Mutations in an antibody Fv modelled against a YheU family protein

The starting design is an antibody Fv modelled against the N-terminal segment and a strand region of its target, a YheU family protein from Planctomycetota. Every structure and binding outcome described here is computed, not measured. Residues are numbered sequentially along each chain, not by an antibody numbering scheme.

Target: MKIPHTQVSAEALRAIVEEFVTRDGTDYTHVAQRISDVYGLLKTGDAELHFDAETNSCNIVMRST

Starting design: VH: EVKLVESGGDLVKPGGSLKLSCAASGFTFSSYLMSWVRQTPDKRLEWVATINKDGSLTYYPDSVKGRFTISRDNAKNTLYLQMSSLKSEDTAMYYCARDAKGKAFVYEYWGQGTTVTVSS VL: DIELTQSPSSLTVTAGEKVTMSCKSSQSLYDEVIRKNELTWYQQKPGQPPKLLIYWASNRHSGVPDRFTGSGSGRDFTLTISSVQAEDLAVYYCQNDETLPITFGAGTKLELK

Predicted structure:
Amino acid sequence: MKIPHTQVSAEALRAIVEEFVTRDGTDYTHVAQRISDVYGLLKTGDAELHFDAETNSCNIVMRST
Amino acid sequence: EVKLVESGGDLVKPGGSLKLSCAASGFTFSSYLMSWVRQTPDKRLEWVATINKDGSLTYYPDSVKGRFTISRDNAKNTLYLQMSSLKSEDTAMYYCARDAKGKAFVYEYWGQGTTVTVSS
Amino acid sequence: DIELTQSPSSLTVTAGEKVTMSCKSSQSLYDEVIRKNELTWYQQKPGQPPKLLIYWASNRHSGVPDRFTGSGSGRDFTLTISSVQAEDLAVYYCQNDETLPITFGAGTKLELK
């Protein structure tokens, strides 16, 4: 199920994006820039949210051309 | 024995407020997404709200966003719908629905419904 | 918003006949992440809440008789009842569960002669 990013609260969206950019846990030096980049991708539609009911989580999915 | 029992439907005037309840039994309530779906007098079905297992995510169509609030109390096995700024267009039978496990927004079980009438 | 157009709006048939009804979507309901068509069918008998029949376009929900078959993909979907029985008198609704907002068709009413 696709979830429009405008259908979640700003707080929930921030938490989803932060989890996505920190998922690998390696380096936080560029986290703010990576968060900004993901917000940009969501705005352009190059990334989207997908809700997975099995995991009860909203995941960021990159759209390929 | 999955059982969903809605209550709190009433006749209200435009601009009024009303809170619906849904008592759940026969399953582990906290393991399921829950939804409100309404049926208008012309028999059309309309999605109203959905809440995830722990209440951290809620979803609404634009027609009710900012006026309705879905919530749950997992300790009491109860789903709620707080309605405010009610309009005549909100007149409907309101169903509590349990989403299917692993298939969000597929309504596996429905209650009997509770009637909300918004009229002058 | 995804619009679902159901046709016909009503059918009158004799028991034992085959019935086919259509649900057409304004957009594809194929979800590329889960690789399923996210279309759901419900049955609503008079005086009862809706009941889940078919999910993912073609998967029968538990306890649904074999005479009910869902088919189609993308934007075009069909519900078929192979031999209509008296208890199948109902309104049948299709639902988009691909994206928000969740939307329903207007229904197809099945009546028996």

Light-chain CDR-L1 and CDR-L3 surround target Met1 and Lys2, with CDR-L1 also reaching His50 and Val61. The heavy-chain loops rest on target Phe51 and Asn56 and extend to Met1 and Ile3.

Round 1 tests light-chain D31K/I34F in CDR-L1. Asp31 hydrogen-bonds to target His50 and the Met1 backbone, while Ile34 only grazes His50. The pair is predicted to destabilize the complex, and no reliable pose emerges. Lysine cannot accept hydrogen bonds as aspartate does, a plausible cause, although the bulkier Phe34 may contribute.

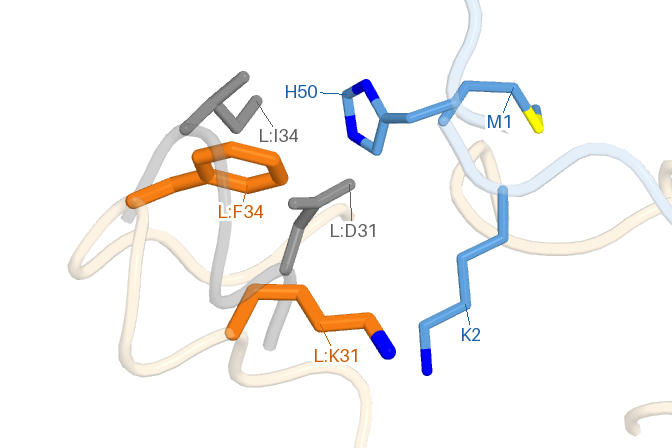
Light-chain D31K/I34F is overlaid on the earlier pose near target Met1, Lys2 and His50, with old side chains gray, new ones orange and target residues blue. In every panel, a dashed line is a polar contact in that particular model; a bond that most other predictions lack is treated as absent in the text.

In round 2, light-chain E98H replaces a CDR-L3 glutamate that forms a salt bridge and a backbone-to-backbone hydrogen bond with target Lys2. Affinity is expected to stay about the same. His98 keeps the backbone bond and lies against Lys2, suggesting that the salt bridge is dispensable.

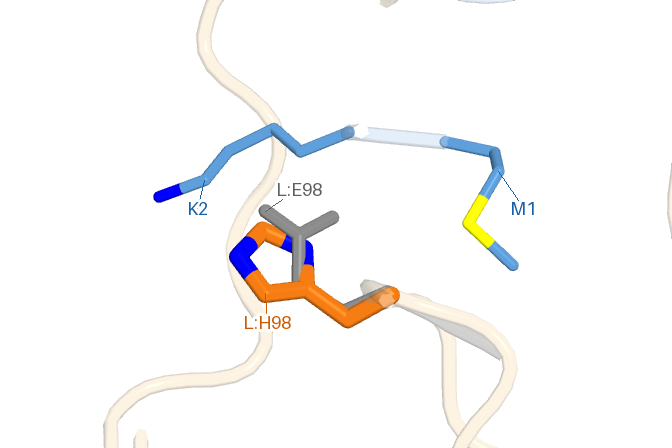
Light-chain E98H is shown with target Met1 and Lys2.

Round 3 combines heavy-chain L57V/light-chain T99D. Leu57 in CDR-H2 rests on target Phe51, and Thr99 in CDR-L3 hydrogen-bonds to the Lys2 backbone. The combination is expected to reduce affinity. Its pose is uncertain, and either valine's shorter reach or a charge beside the target backbone could be responsible.

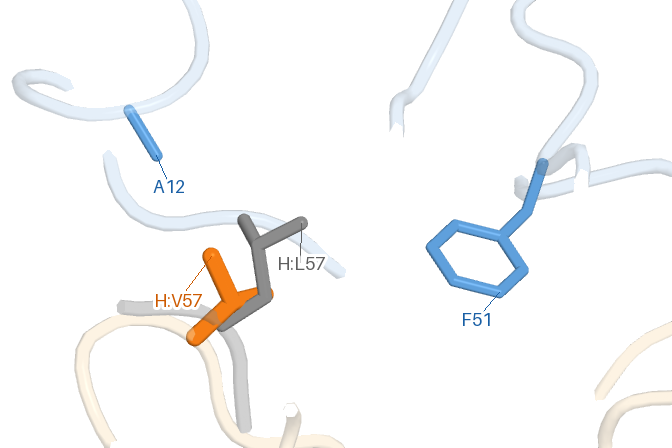
Heavy-chain L57V is overlaid on the earlier pose near target Ala12 and Phe51.

Light-chain L100D, in round 4, alters a CDR-L3 leucine nestled among target Met1, Ile3, Pro4 and Gln7. It is predicted to destabilize the complex, leaving no dependable pose. A carboxylate probably pays a desolvation cost in this largely nonpolar site without replacing the leucine's packing.

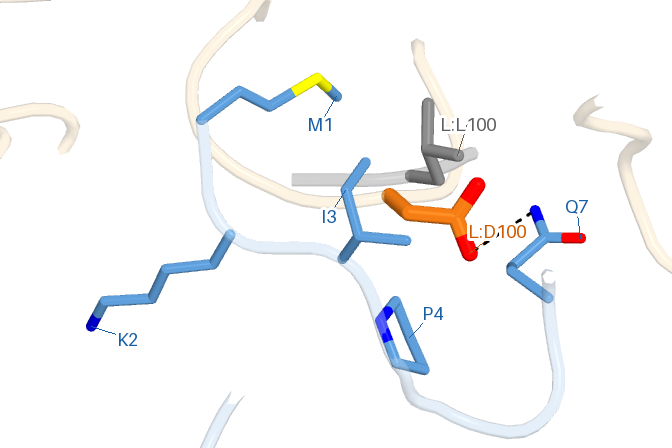
Light-chain L100D is shown with target Met1, Lys2, Ile3, Pro4 and Gln7.

Round 5 tests light-chain E98Q/T99D, changing neighbors that both bond to target Lys2. The pair is expected to reduce affinity, and the model cannot place it with confidence. Asp99 is the likelier cause, since it also appears in round 3 and position 98 tolerates losing its charge in round 2.

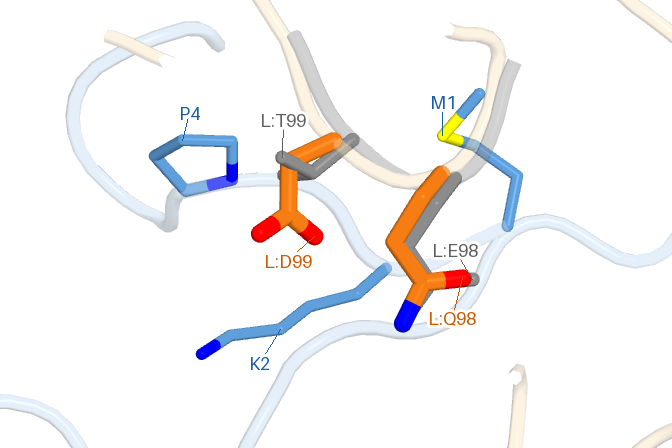
Light-chain E98Q/T99D is shown with target Met1, Lys2 and Pro4.

Round 6 introduces light-chain E38W/T99M. Glu38 in CDR-L1 hydrogen-bonds to the backbone of target Met1, and Thr99 to that of Lys2. These mutations are predicted to destabilize the complex, with no settled pose. Both trade a polar partner of the N-terminus for hydrophobic bulk, so either may account for the loss.

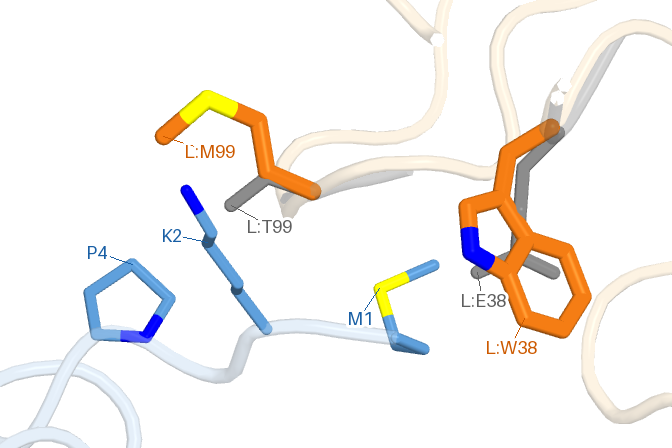
Light-chain E38W/T99M is overlaid on the earlier pose near target Met1, Lys2 and Pro4.

In round 7, heavy-chain N52Y replaces a CDR-H2 asparagine lying against target Asn56. Reduced affinity is expected. The pose is unreliable, perhaps because the ring is hard to accommodate in otherwise unchanged surroundings.

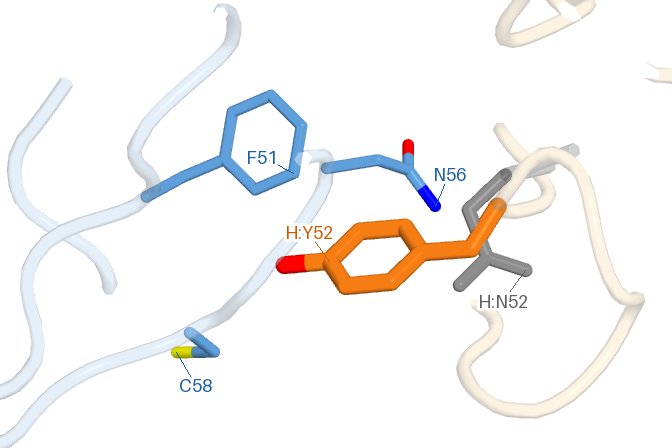
Heavy-chain N52Y is shown with target Phe51, Asn56 and Cys58.

Round 8 tests heavy-chain N52Y/F105M, also changing the CDR-H3 phenylalanine that contacts target Met1. Predicted stability is essentially unchanged from the running best, still the starting design. Tyr52 lies on target Phe51, while Met105 and heavy-chain Ala104 touch Met1. The flexible methionine may allow an adjustment that accommodates the tyrosine.

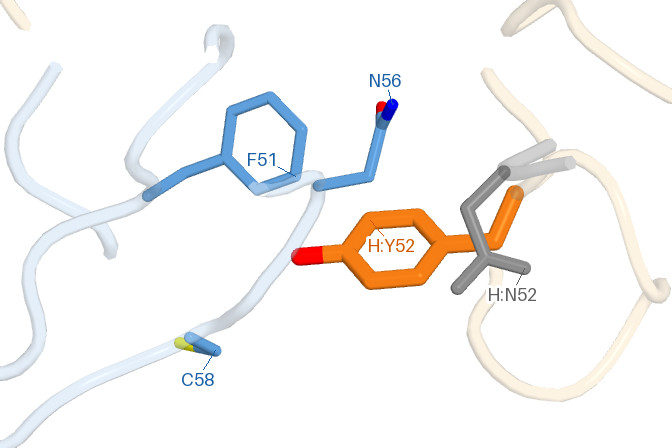
Heavy-chain N52Y is shown with target Phe51, Asn56 and Cys58.

Round 9 pairs heavy-chain Y59L/light-chain E98Q. Tyr59 in CDR-H2 leans on target Ile3, and Glu98 holds Lys2. The pair is predicted to stabilize the complex and becomes the running best. Leu59 only brushes target Ile3, Gln7 and Val8, but heavy-chain Leu57 now reaches Val8, and Gln98 retains the backbone bond to Lys2. The smaller residue at 59 may let CDR-H2 settle differently, though neither mutation is tested alone.

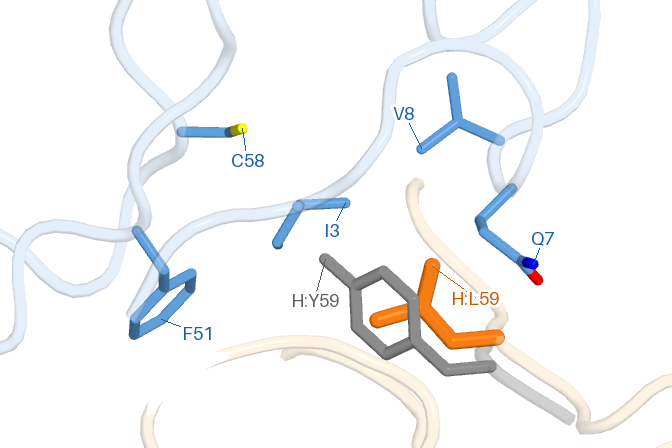
Heavy-chain Y59L is shown with target Ile3, Gln7, Val8, Phe51 and Cys58.

In round 10, heavy-chain G102D adds a side chain where CDR-H3 skims target Ala53. No appreciable change in affinity is expected, and the mutation is not kept. Asp102 meets target Glu54, heavy-chain Asn52 contacts Asn56, and heavy-chain Lys53 gains hydrogen bonds to Ala53 and Asn56. Repulsion between the acidic side chains may offset these gains.

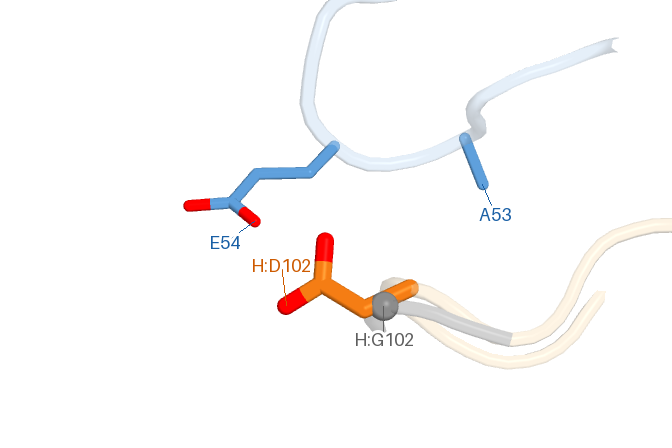
Heavy-chain G102D is shown with target Ala53 and Glu54.

Round 11 tests light-chain T99Y. In the running best, Thr99 both lies against target Lys2 and hydrogen-bonds to its backbone. The mutation is predicted to destabilize the complex greatly, and no credible pose remains. Tyrosine's hydroxyl sits much farther out, which fits a need for threonine's short polar side chain.

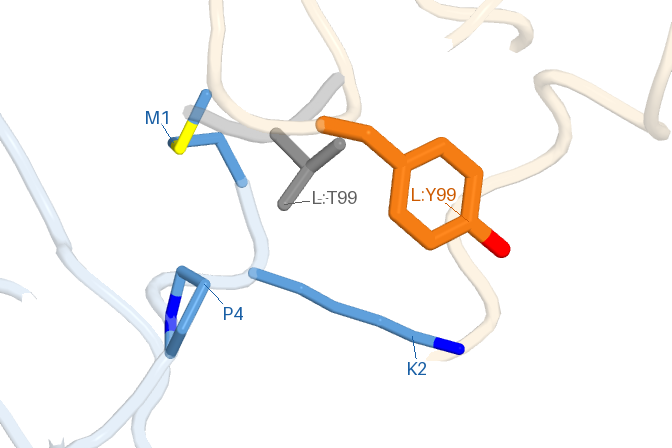
Light-chain T99Y is shown with target Met1, Lys2 and Pro4.

Round 12 combines heavy-chain L59Y/light-chain T99I, replacing the leucine near target Ile3, Gln7 and Val8 and the threonine bonded to Lys2. This is expected to reduce affinity. Tyr59 regains Ile3, but heavy-chain Leu57 leaves Val8 and heavy-chain Lys65, a framework residue, loses a hydrogen bond to Gln7. Ile99 touches target Lys2 and Pro4 without threonine's bond. New hydrogen bonds elsewhere, to Lys2 and Asn56, apparently do not compensate, and either mutation could be costly.

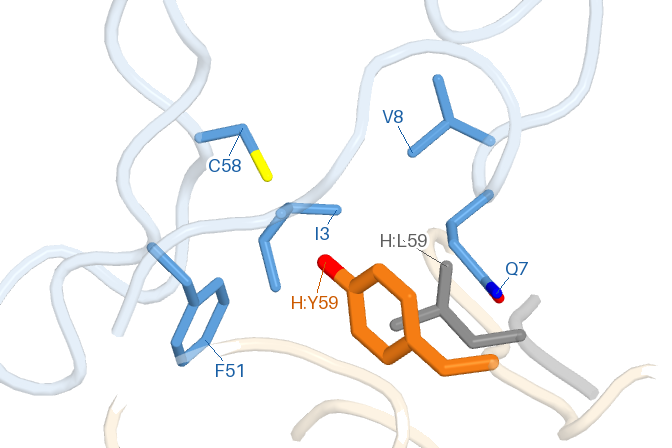
Heavy-chain L59Y is shown with target Ile3, Gln7, Val8, Phe51 and Cys58.

In round 13, heavy-chain F105W/light-chain I102G changes CDR-H3 and CDR-L3 residues that both press on target Met1. The pair is predicted to destabilize the complex. Trp105 spreads across target Met1, Ile3 and Phe51, but Gly102 makes no persistent contact. Heavy-chain Leu57 also loses Val8, and light-chain Leu100 loses Pro4 while gaining a backbone bond to Lys2. A gap beside Met1 or displacement by the larger ring could explain the result.

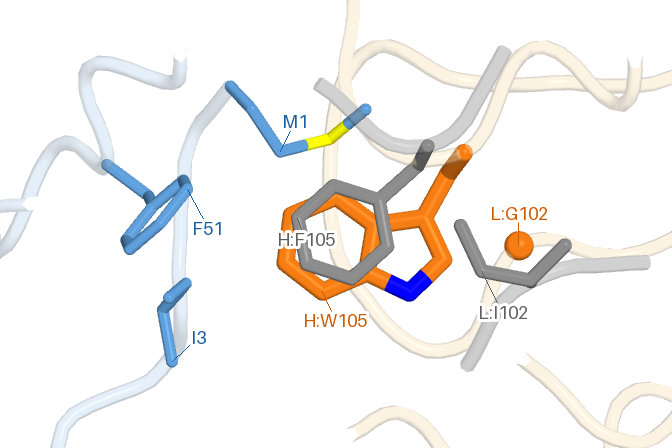
Heavy-chain F105W/light-chain I102G is shown with target Met1, Ile3 and Phe51.

Round 14 tests heavy-chain L33W, at a CDR-H1 leucine resting on target Phe51. It is expected to enhance affinity and joins the running best. Trp33 covers target Phe51 and Ser57 and hydrogen-bonds to the Asn56 backbone. Heavy-chain Ser31 and Gly102 gain bonds to Asn56, and heavy-chain Lys53 to Thr55, while light-chain packing on Lys2 and Ile3 loosens. The indole probably suits this site by offering both a broad nonpolar face and a hydrogen-bond donor.

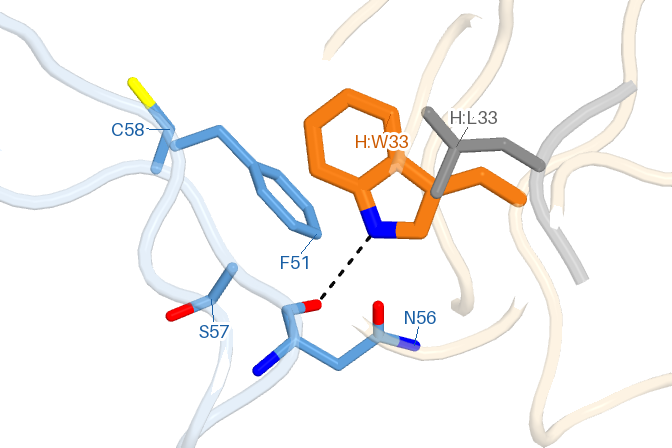
Heavy-chain L33W is shown with target Phe51, Asn56, Ser57 and Cys58.

Round 15 introduces heavy-chain S31M/K53D. Ser31 in CDR-H1 bonds to target Asn56 through its own backbone, and Lys53 in CDR-H2 contacts Asn56 and bonds to the Thr55 backbone. The pair is predicted to stabilize the complex and is carried forward. Met31 keeps the backbone bond, Asp53 scarcely reaches Asn56, and heavy-chain Gly102 loses its bond to that residue. The contacts do not explain the gain, nor which mutation supplies it.

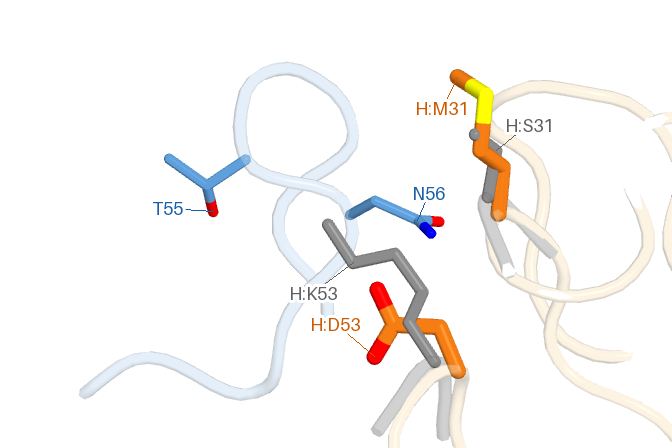
Heavy-chain S31M/K53D is shown with target Thr55 and Asn56.

In round 16, heavy-chain W33L/D53R replaces the tryptophan spanning target Phe51, Asn56 and Ser57 and the aspartate just touching Asn56. A large reduction in affinity is expected. Leu33 retains only Phe51, Arg53 lies against Asn56, and heavy-chain Met31 loses its bond to Asn56, although light-chain packing on Lys2 and Ile3 returns. Given round 14, losing the indole likely matters, and the arginine may add to the cost.

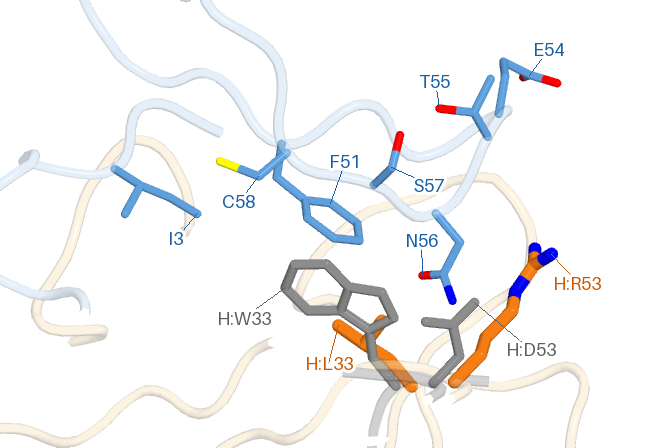
Heavy-chain W33L/D53R is shown with target Ile3, Phe51 and Glu54 through Cys58.

The best design overall comes from round 15 and carries heavy-chain S31M/L33W/K53D/Y59L and light-chain E98Q. It is predicted to form a far more stable complex than the starting design, with a confidently modelled interface.

Final design: VH: EVKLVESGGDLVKPGGSLKLSCAASGFTFSMYWMSWVRQTPDKRLEWVATINDDGSLTLYPDSVKGRFTISRDNAKNTLYLQMSSLKSEDTAMYYCARDAKGKAFVYEYWGQGTTVTVSS VL: DIELTQSPSSLTVTAGEKVTMSCKSSQSLYDEVIRKNELTWYQQKPGQPPKLLIYWASNRHSGVPDRFTGSGSGRDFTLTISSVQAEDLAVYYCQNDQTLPITFGAGTKLELK

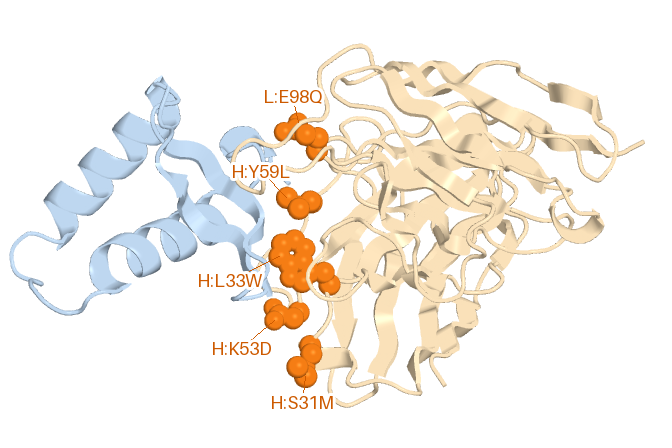
The final complex is shown with the target pale blue, the binder pale orange and side chains that differ from the start as orange spheres.

At the target's N-terminus, the predictions favor a short hydroxyl side chain at light-chain 99 and a hydrophobic one at light-chain 100. They also support keeping light-chain Asp31 and Glu38 as polar partners, and light-chain Ile102 and heavy-chain Phe105 as nonpolar cover for Met1, although these are changed only in pairs. Light-chain 98 needs no negative charge, apparently because it binds Lys2 through its backbone.

Around target Phe51 and Asn56, the predictions favor tryptophan at heavy-chain 33 and a backbone hydrogen bond from heavy-chain 31. With less certainty, they favor heavy-chain Met31 and Asp53, and leucines at heavy-chain 57 and 59 near target Val8. They disfavor replacing light-chain Thr99, putting an acidic residue at light-chain 100, and introducing heavy-chain Tyr52 alone. Added contacts do not by themselves promise higher predicted affinity.